# Editing a minibinder against a cytochrome b5 heme-binding domain

A loop methionine stands out on the target, a cytochrome b5 heme-binding domain-containing protein from Deuterostomia. Side chains from two helices of the starting 90-residue minibinder converge on it, and the surrounding site mixes aromatic, aliphatic and charged residues.

Target sequence: QKVSQAWWWAPVVPATWEAEENLLTYTGREDQPIYLAVKGVVFDVTSGKEFYGRGAPYNALTGKDSTRGVAKMSLDPADLTHDTTGLTAKELEALEDIFTKVYKAKYPIVGYTARRILNEDGSPNLDFKPEDQPHFDIKDEF

Starting binder: SLDPYEFFLSYFEEYFEENPEATKEEIKDKMFEAFLEFAEEVEDEDDGEDEIEQFFHKLFRFLQLMKEYLEENGSELIDEDTFLEIFKLL

Backbone model:
Amino acid sequence: QKVSQAWWWAPVVPATWEAEENLLTYTGREDQPIYLAVKGVVFDVTSGKEFYGRGAPYNALTGKDSTRGVAKMSLDPADLTHDTTGLTAKELEALEDIFTKVYKAKYPIVGYTARRILNEDGSPNLDFKPEDQPHFDIKDEF
Amino acid sequence: SLDPYEFFLSYFEEYFEENPEATKEEIKDKMFEAFLEFAEEVEDEDDGEDEIEQFFHKLFRFLQLMKEYLEENGSELIDEDTFLEIFKLL
């Protein structure tokens, strides 16, 4: 078992609520940050506001977990959801490639959605593991 | 450094010689293949991450325009001339 229960879960639950609340809020209005989630990982995409800002082509992906839309490379309203039900093997492979090569490579992780790190009863999901971002590893040292 | 526009065009020139018309899904699959090749070519460069994301967004934008074209024209197939017309809008 690699997870230290005391250190691992103590800051996670408050961070989850804050990150998910900020995700819902930060869709590029005014001078607010811009957040979107992929695979339950919340990214700060503010530096990409030419793509994700208000009025920009991919603003529809912000403010929510857009895993399905990323996997399908789609902005259809039905695809603006976390739900990966029915995705083909190619779409799931594309999701992994895009997640790694675009989002993890360029944008800092600021948190995780409740669906990724908690069970429905609010208890910690013991199978959860954080994502590595080697070029942002300063956060992991704390 | 690689020009994303010319990379896309040369990658598809051979494709359309063998496939005069293609479905939306066939185009999507081929464009994603091109994206992965582009990413491998530039990922070790100083600004490779920015180039990779810009390429990805051109791909994503192309797919949205193609969907609109196919819906407006009641079509399911794209030929090379139509592909190039959509590509000019990027």

That methionine is target Met73. Binder helix 2 also lies along the target's helical stretch from Lys90 to Lys101, while helix 3 reaches target Phe51, Tyr52, Tyr58, Leu75 and Lys106. Every structure and every effect on binding described here is computed, not measured. Each round makes one edit to the parent sequence, meaning the best design so far, and is compared with it.

## Round 1: Gln64Phe

Gln64Phe, in binder helix 3, ranks worse and is dropped. Both side chains rest against target Leu75, so the ring finds no new partner, and binder His57 loses its hydrogen bond to target Tyr52. A rigid ring may be awkward beside this loop, though the contacts do not settle the cause.

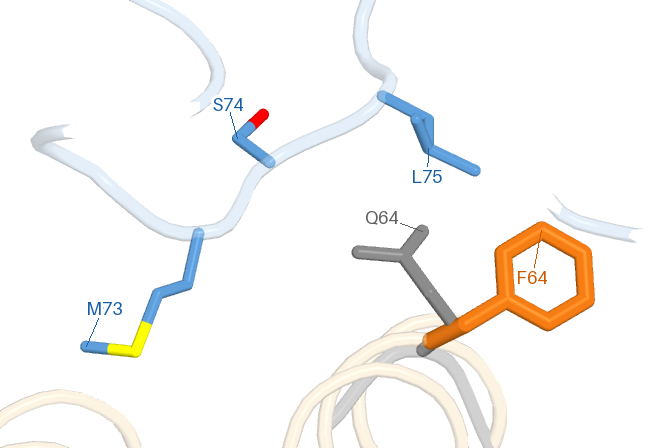
Gln64Phe, with the old side chain in gray, the new one in orange, and target Met73, Ser74 and Leu75 in blue. The close-ups each come from a single predicted structure, whose polar contacts are dashed; the description keeps to bonds found in a majority of the models.

## Round 2: Leu36Arg

Leu36Arg, in binder helix 2, leaves predicted binding about the same. Leucine lies against target Asp97 and Lys101, whereas arginine forms salt bridges with target Glu93 and Asp97. Binder Phe35 gains contacts along that target helix, but binder Lys28 loses target Met73 and binder Phe32 loses target Ile98. The gains and losses may cancel, and leucine stays.

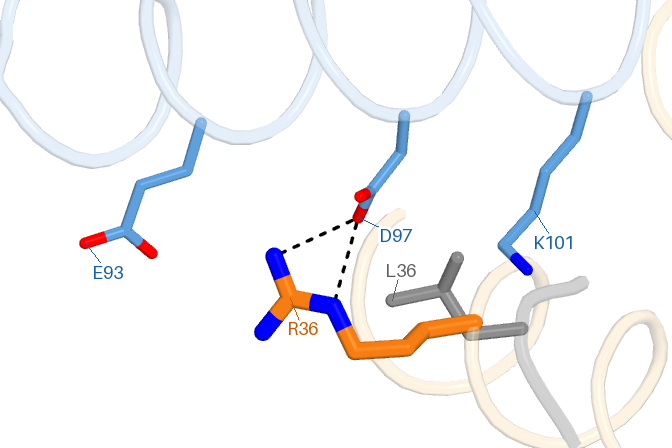
Leu36Arg beside target Glu93, Asp97 and Lys101.

## Round 3: Leu36Lys

With Leu36Lys, the design ranks level with the parent sequence. Lysine trades leucine's packing for a salt bridge to target Glu93. Binder Phe35 and Ile52 pick up target Lys101, while binder Lys28 and Phe32 lose the same contacts as with arginine. A positive charge suits this acidic patch but appears to bring no net benefit, and the edit is set aside.

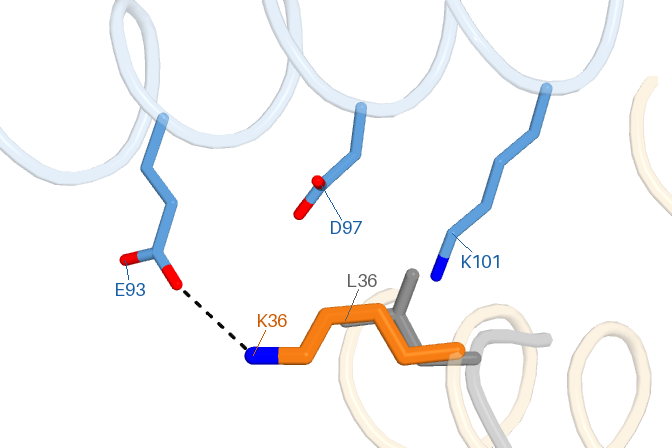
Leu36Lys with target Glu93, Asp97 and Lys101.

## Round 4: Glu53Val

Glu53Val, in binder helix 3, is predicted neither to stabilize nor to destabilize the complex. Glutamate hydrogen-bonds to target Tyr52 and Tyr107, pairs with Lys106 and touches Phe51 and Val102. Valine keeps only packing against target Val102 and Lys106, and binder His57 loses its bond to target Tyr52. New contacts from binder Phe35 and Ala39 to target Lys101 may compensate. Glutamate is retained.

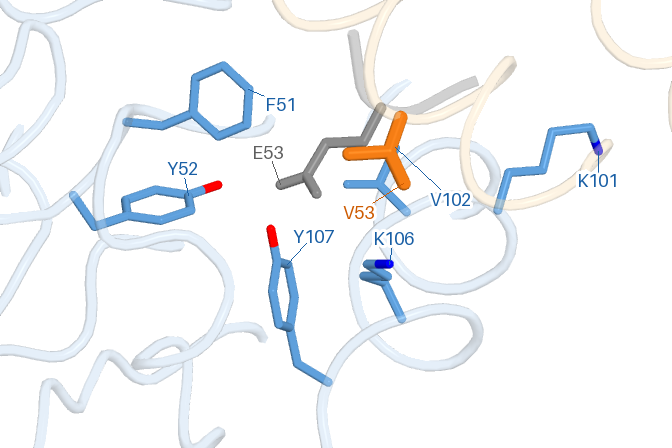
Glu53Val among target Phe51, Tyr52, Val102, Lys106 and Tyr107.

## Round 5: Gln64Ile

Gln64Ile makes little difference to the ranking and is not kept. Isoleucine holds on to target Leu75 and adds Tyr58, but binder Glu53 loses target Val102 and binder Leu59 loses target Met73. The bond from binder His57 to target Tyr52 disappears again, so its loss alone is unlikely to explain why phenylalanine ranks worse here.

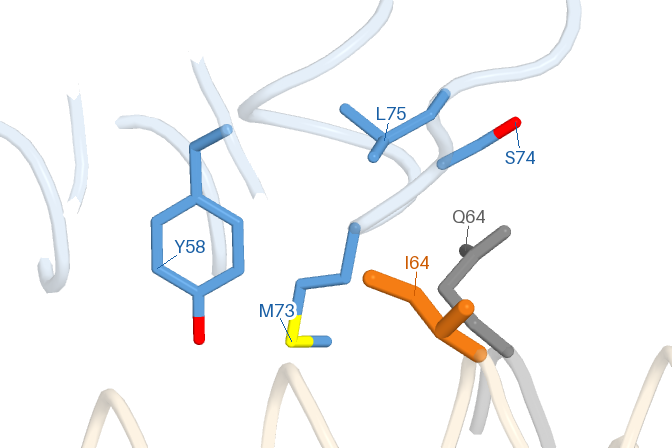
Gln64Ile near target Tyr58, Met73, Ser74 and Leu75.

## Round 6: His57Val

Predicted binding holds steady with His57Val, in binder helix 3. Histidine sits against target Phe51, Tyr52 and Tyr58. The shorter valine keeps Phe51 and Tyr58, including a backbone hydrogen bond to the latter, but gives up Tyr52 entirely. On helix 2, binder Glu33 gains a salt bridge to target Lys90, and binder Glu25 no longer lies close to the like-charged target Glu91. The parent sequence is unchanged.

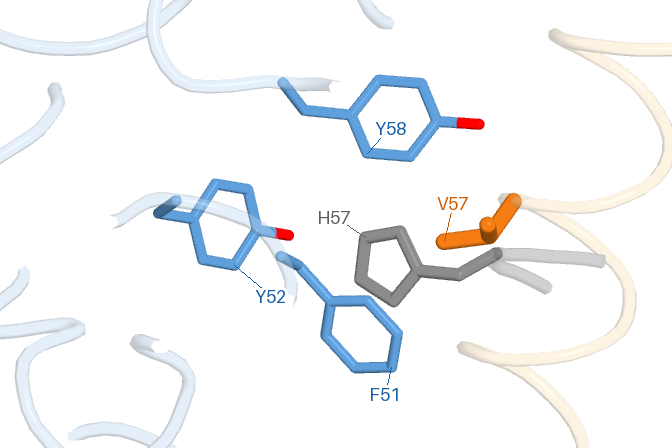
His57Val with target Phe51, Tyr52 and Tyr58.

## Round 7: His57Met

His57Met is predicted to boost binding and becomes part of the parent sequence. Methionine contacts target Phe51, Tyr52 and Tyr58 and keeps the backbone hydrogen bond to Tyr58, although histidine's bond to Tyr52 is gone.

Binder Glu33 again pairs with target Lys90, the Glu25 repulsion disappears, and binder Phe32 exchanges target Asp97 for Lys90 and Glu91. Valine brings similar shifts without ranking better, so the likelier cause is local. Methionine is less polar than histidine and longer than valine, and its flexible, sulfur-containing chain may fit the whole aromatic cluster better than either.

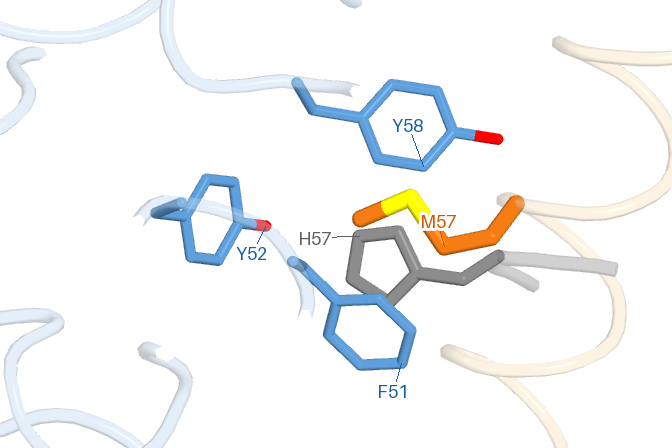
His57Met with target Phe51, Tyr52 and Tyr58.

## Round 8: Phe60Ile

Phe60Ile, one turn further along binder helix 3, ranks better and is carried forward with Met57. Phenylalanine touches target Tyr58, Leu61, Met73, Ser74 and Leu75. Isoleucine retains only Tyr58, Met73 and Leu75, and binder Leu63 also loses target Met73. These losses do not explain the improvement. One possibility is that a compact, branched side chain sits more comfortably between the target's loops while still covering their hydrophobic residues.

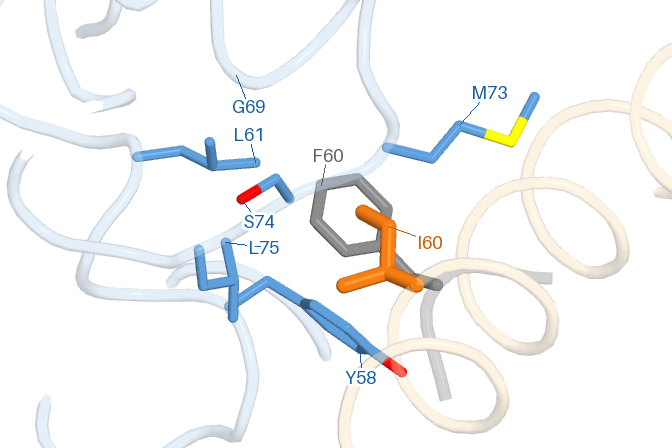
Phe60Ile among target Tyr58, Leu61, Met73, Ser74 and Leu75.

## Round 9: Phe56Leu

Phe56Leu, in binder helix 3, ranks alongside the new parent sequence. The ring reaches target Val70, Met73 and Ile98, and leucine keeps the latter two. Binder Glu33 and Glu49 add contacts with target Lys90 and Ala105, respectively. Hydrophobic cover of Met73 and Ile98 seems sufficient without an aromatic ring, but phenylalanine remains.

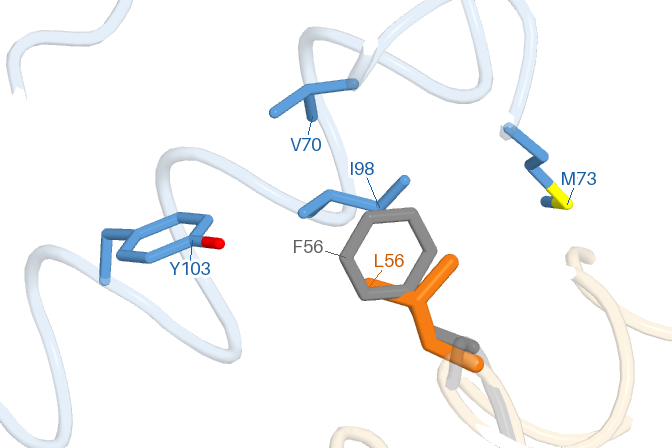
Phe56Leu near target Val70, Met73, Ile98 and Tyr103.

## Round 10: Lys28Met

No clear change in predicted binding follows Lys28Met, in binder helix 2. Lysine forms a salt bridge with target Glu91 but also lies near the positive target Lys72. Methionine makes no consistent contact with the target. Removing an attraction and a repulsion together may leave the balance as it is, and the edit is not adopted.

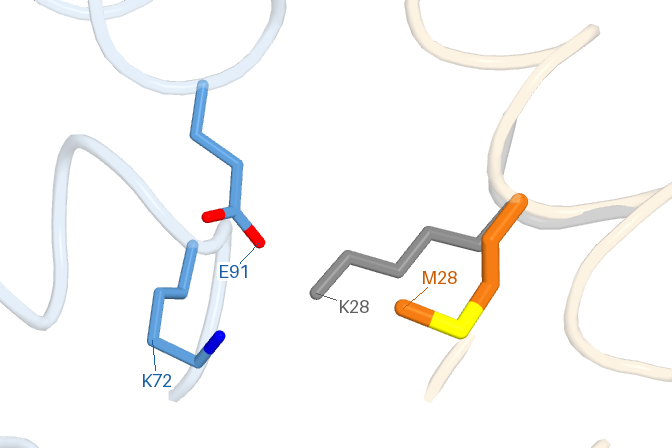
Lys28Met beside target Lys72 and Glu91.

## Round 11: Phe32Val

Phe32Val, also in binder helix 2, leaves the ranking essentially unmoved. Phenylalanine spans target Ala71, Lys72, Met73, Lys90, Glu91 and Ala94, while the small valine reaches only Met73 and Lys90. Binder Asp29 loses its salt bridge to target Lys90, but binder Lys28 gains packing and a hydrogen bond to the backbone of target Lys72, which may offset the losses. Phenylalanine stays.

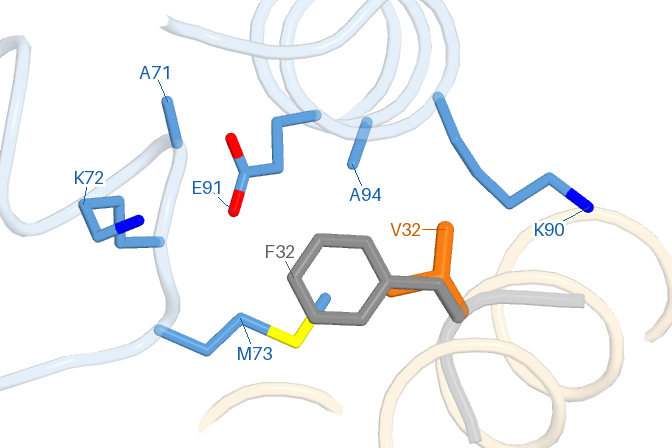
Phe32Val among target Ala71, Lys72, Met73, Lys90, Glu91 and Ala94.

## Round 12: Leu36Phe

The complex is predicted to be about as stable with Leu36Phe as without it. In the current parent sequence, leucine touches target Glu93 and Asp97. The ring instead lies across target Lys90, Glu93 and Ala94, and binder Glu43 loses its packing against target Lys101. Extra hydrophobic bulk probably has little to gain on this largely charged surface, and the edit is left out.

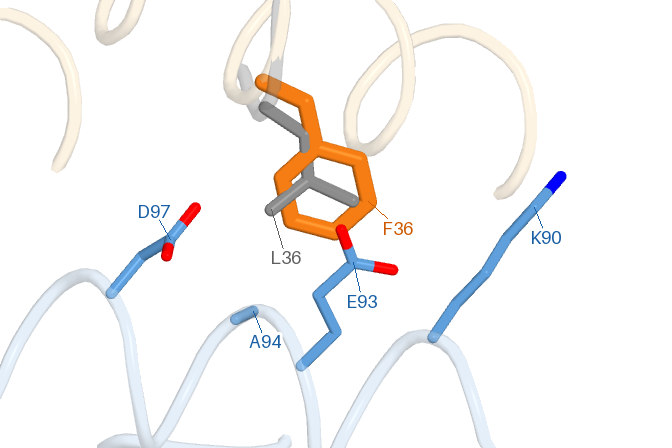
Leu36Phe with target Lys90, Glu93, Ala94 and Asp97.

## Round 13: Glu53Gln

Glu53Gln ranks about even with the parent sequence and is not carried forward. The neutral amide preserves glutamate's packing and its hydrogen bonds to target Tyr52 and Tyr107, losing only the salt bridge to target Lys106. Together with the valine result, this suggests that the charge is dispensable, perhaps because binder Asp50 also pairs with that lysine.

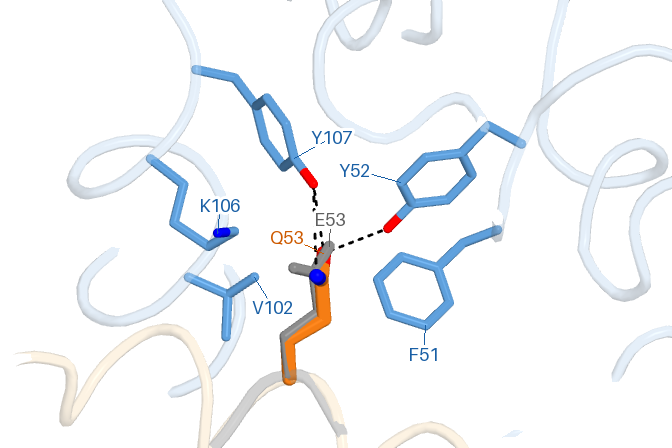
Glu53Gln among target Phe51, Tyr52, Val102, Lys106 and Tyr107.

## Round 14: Leu36Arg

Leu36Arg, now made alongside Met57 and Ile60, again has no appreciable effect on predicted binding. Where leucine simply touches target Glu93 and Asp97, arginine forms salt bridges with both and still rests against Glu93. Such surface ion pairs may only just repay the cost of shedding water. Leucine is retained.

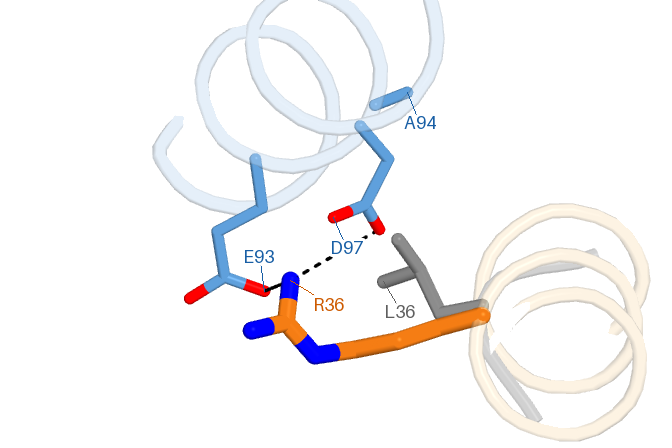
Leu36Arg beside target Glu93, Ala94 and Asp97.

## Round 15: Glu49Gln

Glu49Gln, early in binder helix 3, ranks neither better nor worse. Glutamate lies against target Lys106 without a salt bridge, and glutamine keeps that contact while adding target Ala105. With no ion pair to break, removing the charge plausibly costs little. The parent sequence keeps its glutamate.

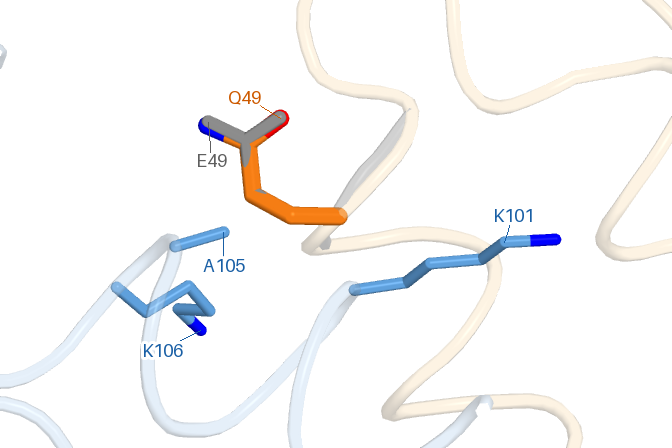
Glu49Gln near target Lys101, Ala105 and Lys106.

## Round 16: Phe32Leu

With Phe32Leu, predicted binding stays close to that of the parent sequence. Leucine retains target Met73, Lys90 and Glu91 but lets go of Ala71, Lys72 and Ala94. As with valine, binder Lys28 gains a hydrogen bond to the backbone of target Lys72. The position appears to accept hydrophobic side chains of several sizes, and the edit is not kept.

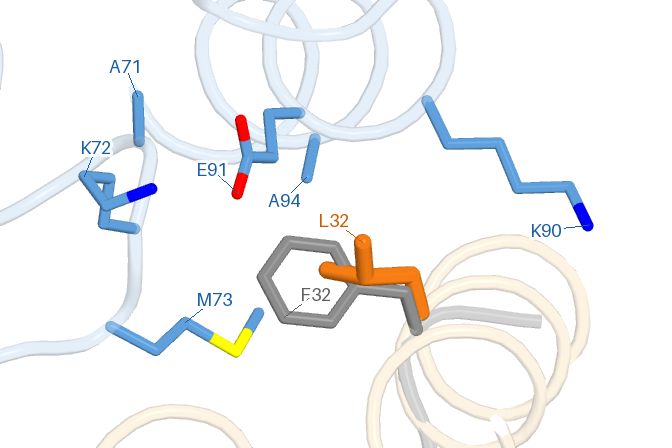
Phe32Leu among target Ala71, Lys72, Met73, Lys90, Glu91 and Ala94.

## Round 17: Ile52Val

Ile52Val, in binder helix 3, is neutral for the predicted stability of the complex. Isoleucine touches target Lys101 and Val102, and valine, one carbon smaller, keeps only Val102. A new backbone hydrogen bond between binder Ala39 and target Lys101 may make up the difference. Isoleucine remains.

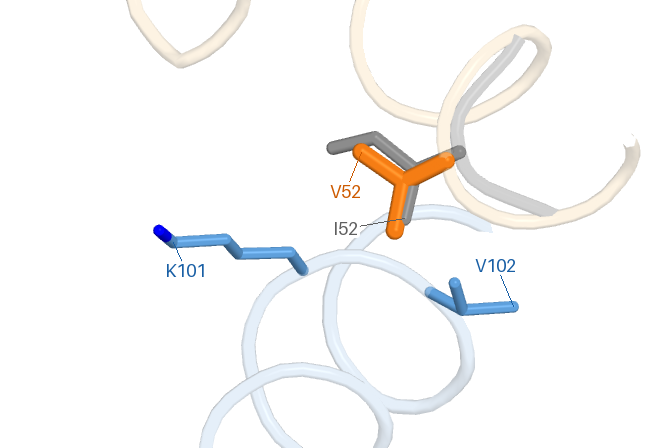
Ile52Val beside target Lys101 and Val102.

## The resulting design: His57Met and Phe60Ile

The best design overall carries His57Met and Phe60Ile. It ranks better than the starting binder, and its interface is predicted with confidence.

Final binder: SLDPYEFFLSYFEEYFEENPEATKEEIKDKMFEAFLEFAEEVEDEDDGEDEIEQFFMKLIRFLQLMKEYLEENGSELIDEDTFLEIFKLL

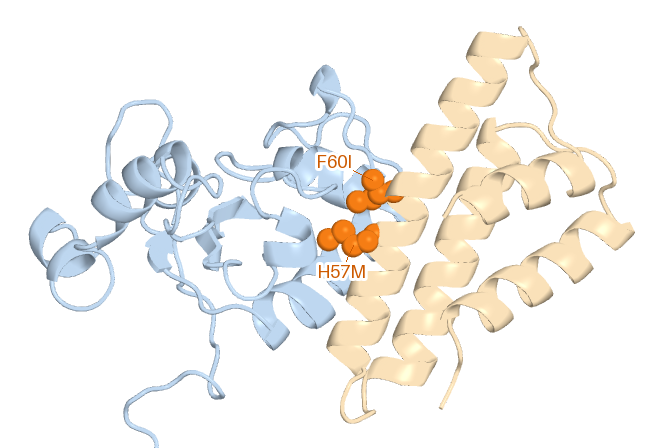
The whole final complex, with the target in pale blue, the binder in pale orange, and the His57Met and Phe60Ile side chains as orange spheres.

## What this target wants from a binder

The predictions favor a hydrophobic face over target Met73 and the aromatic cluster of Phe51, Tyr52 and Tyr58. Binder position 57 does best with methionine, which is long, flexible and nonpolar and reaches the whole cluster. Position 60 does better with compact isoleucine than with phenylalanine, against target Tyr58, Met73 and Leu75. Binder Phe32, Phe35, Phe56 and Leu59 also surround target Met73, and binder Ile52 covers target Val102. Smaller hydrophobic residues are tolerated individually at 32, 52 and 56.

Around this face, the modelled binder offers acidic residues to target Lys90, Lys101 and Lys106, and lysines to target Asp76 and Glu91. However, adding salt bridges at binder position 36 or removing the charge at 28, 49 or 53 leaves the ranking about the same. The predictions argue against phenylalanine at binder positions 60 and 64, and against choosing a side chain simply because it touches more of the target.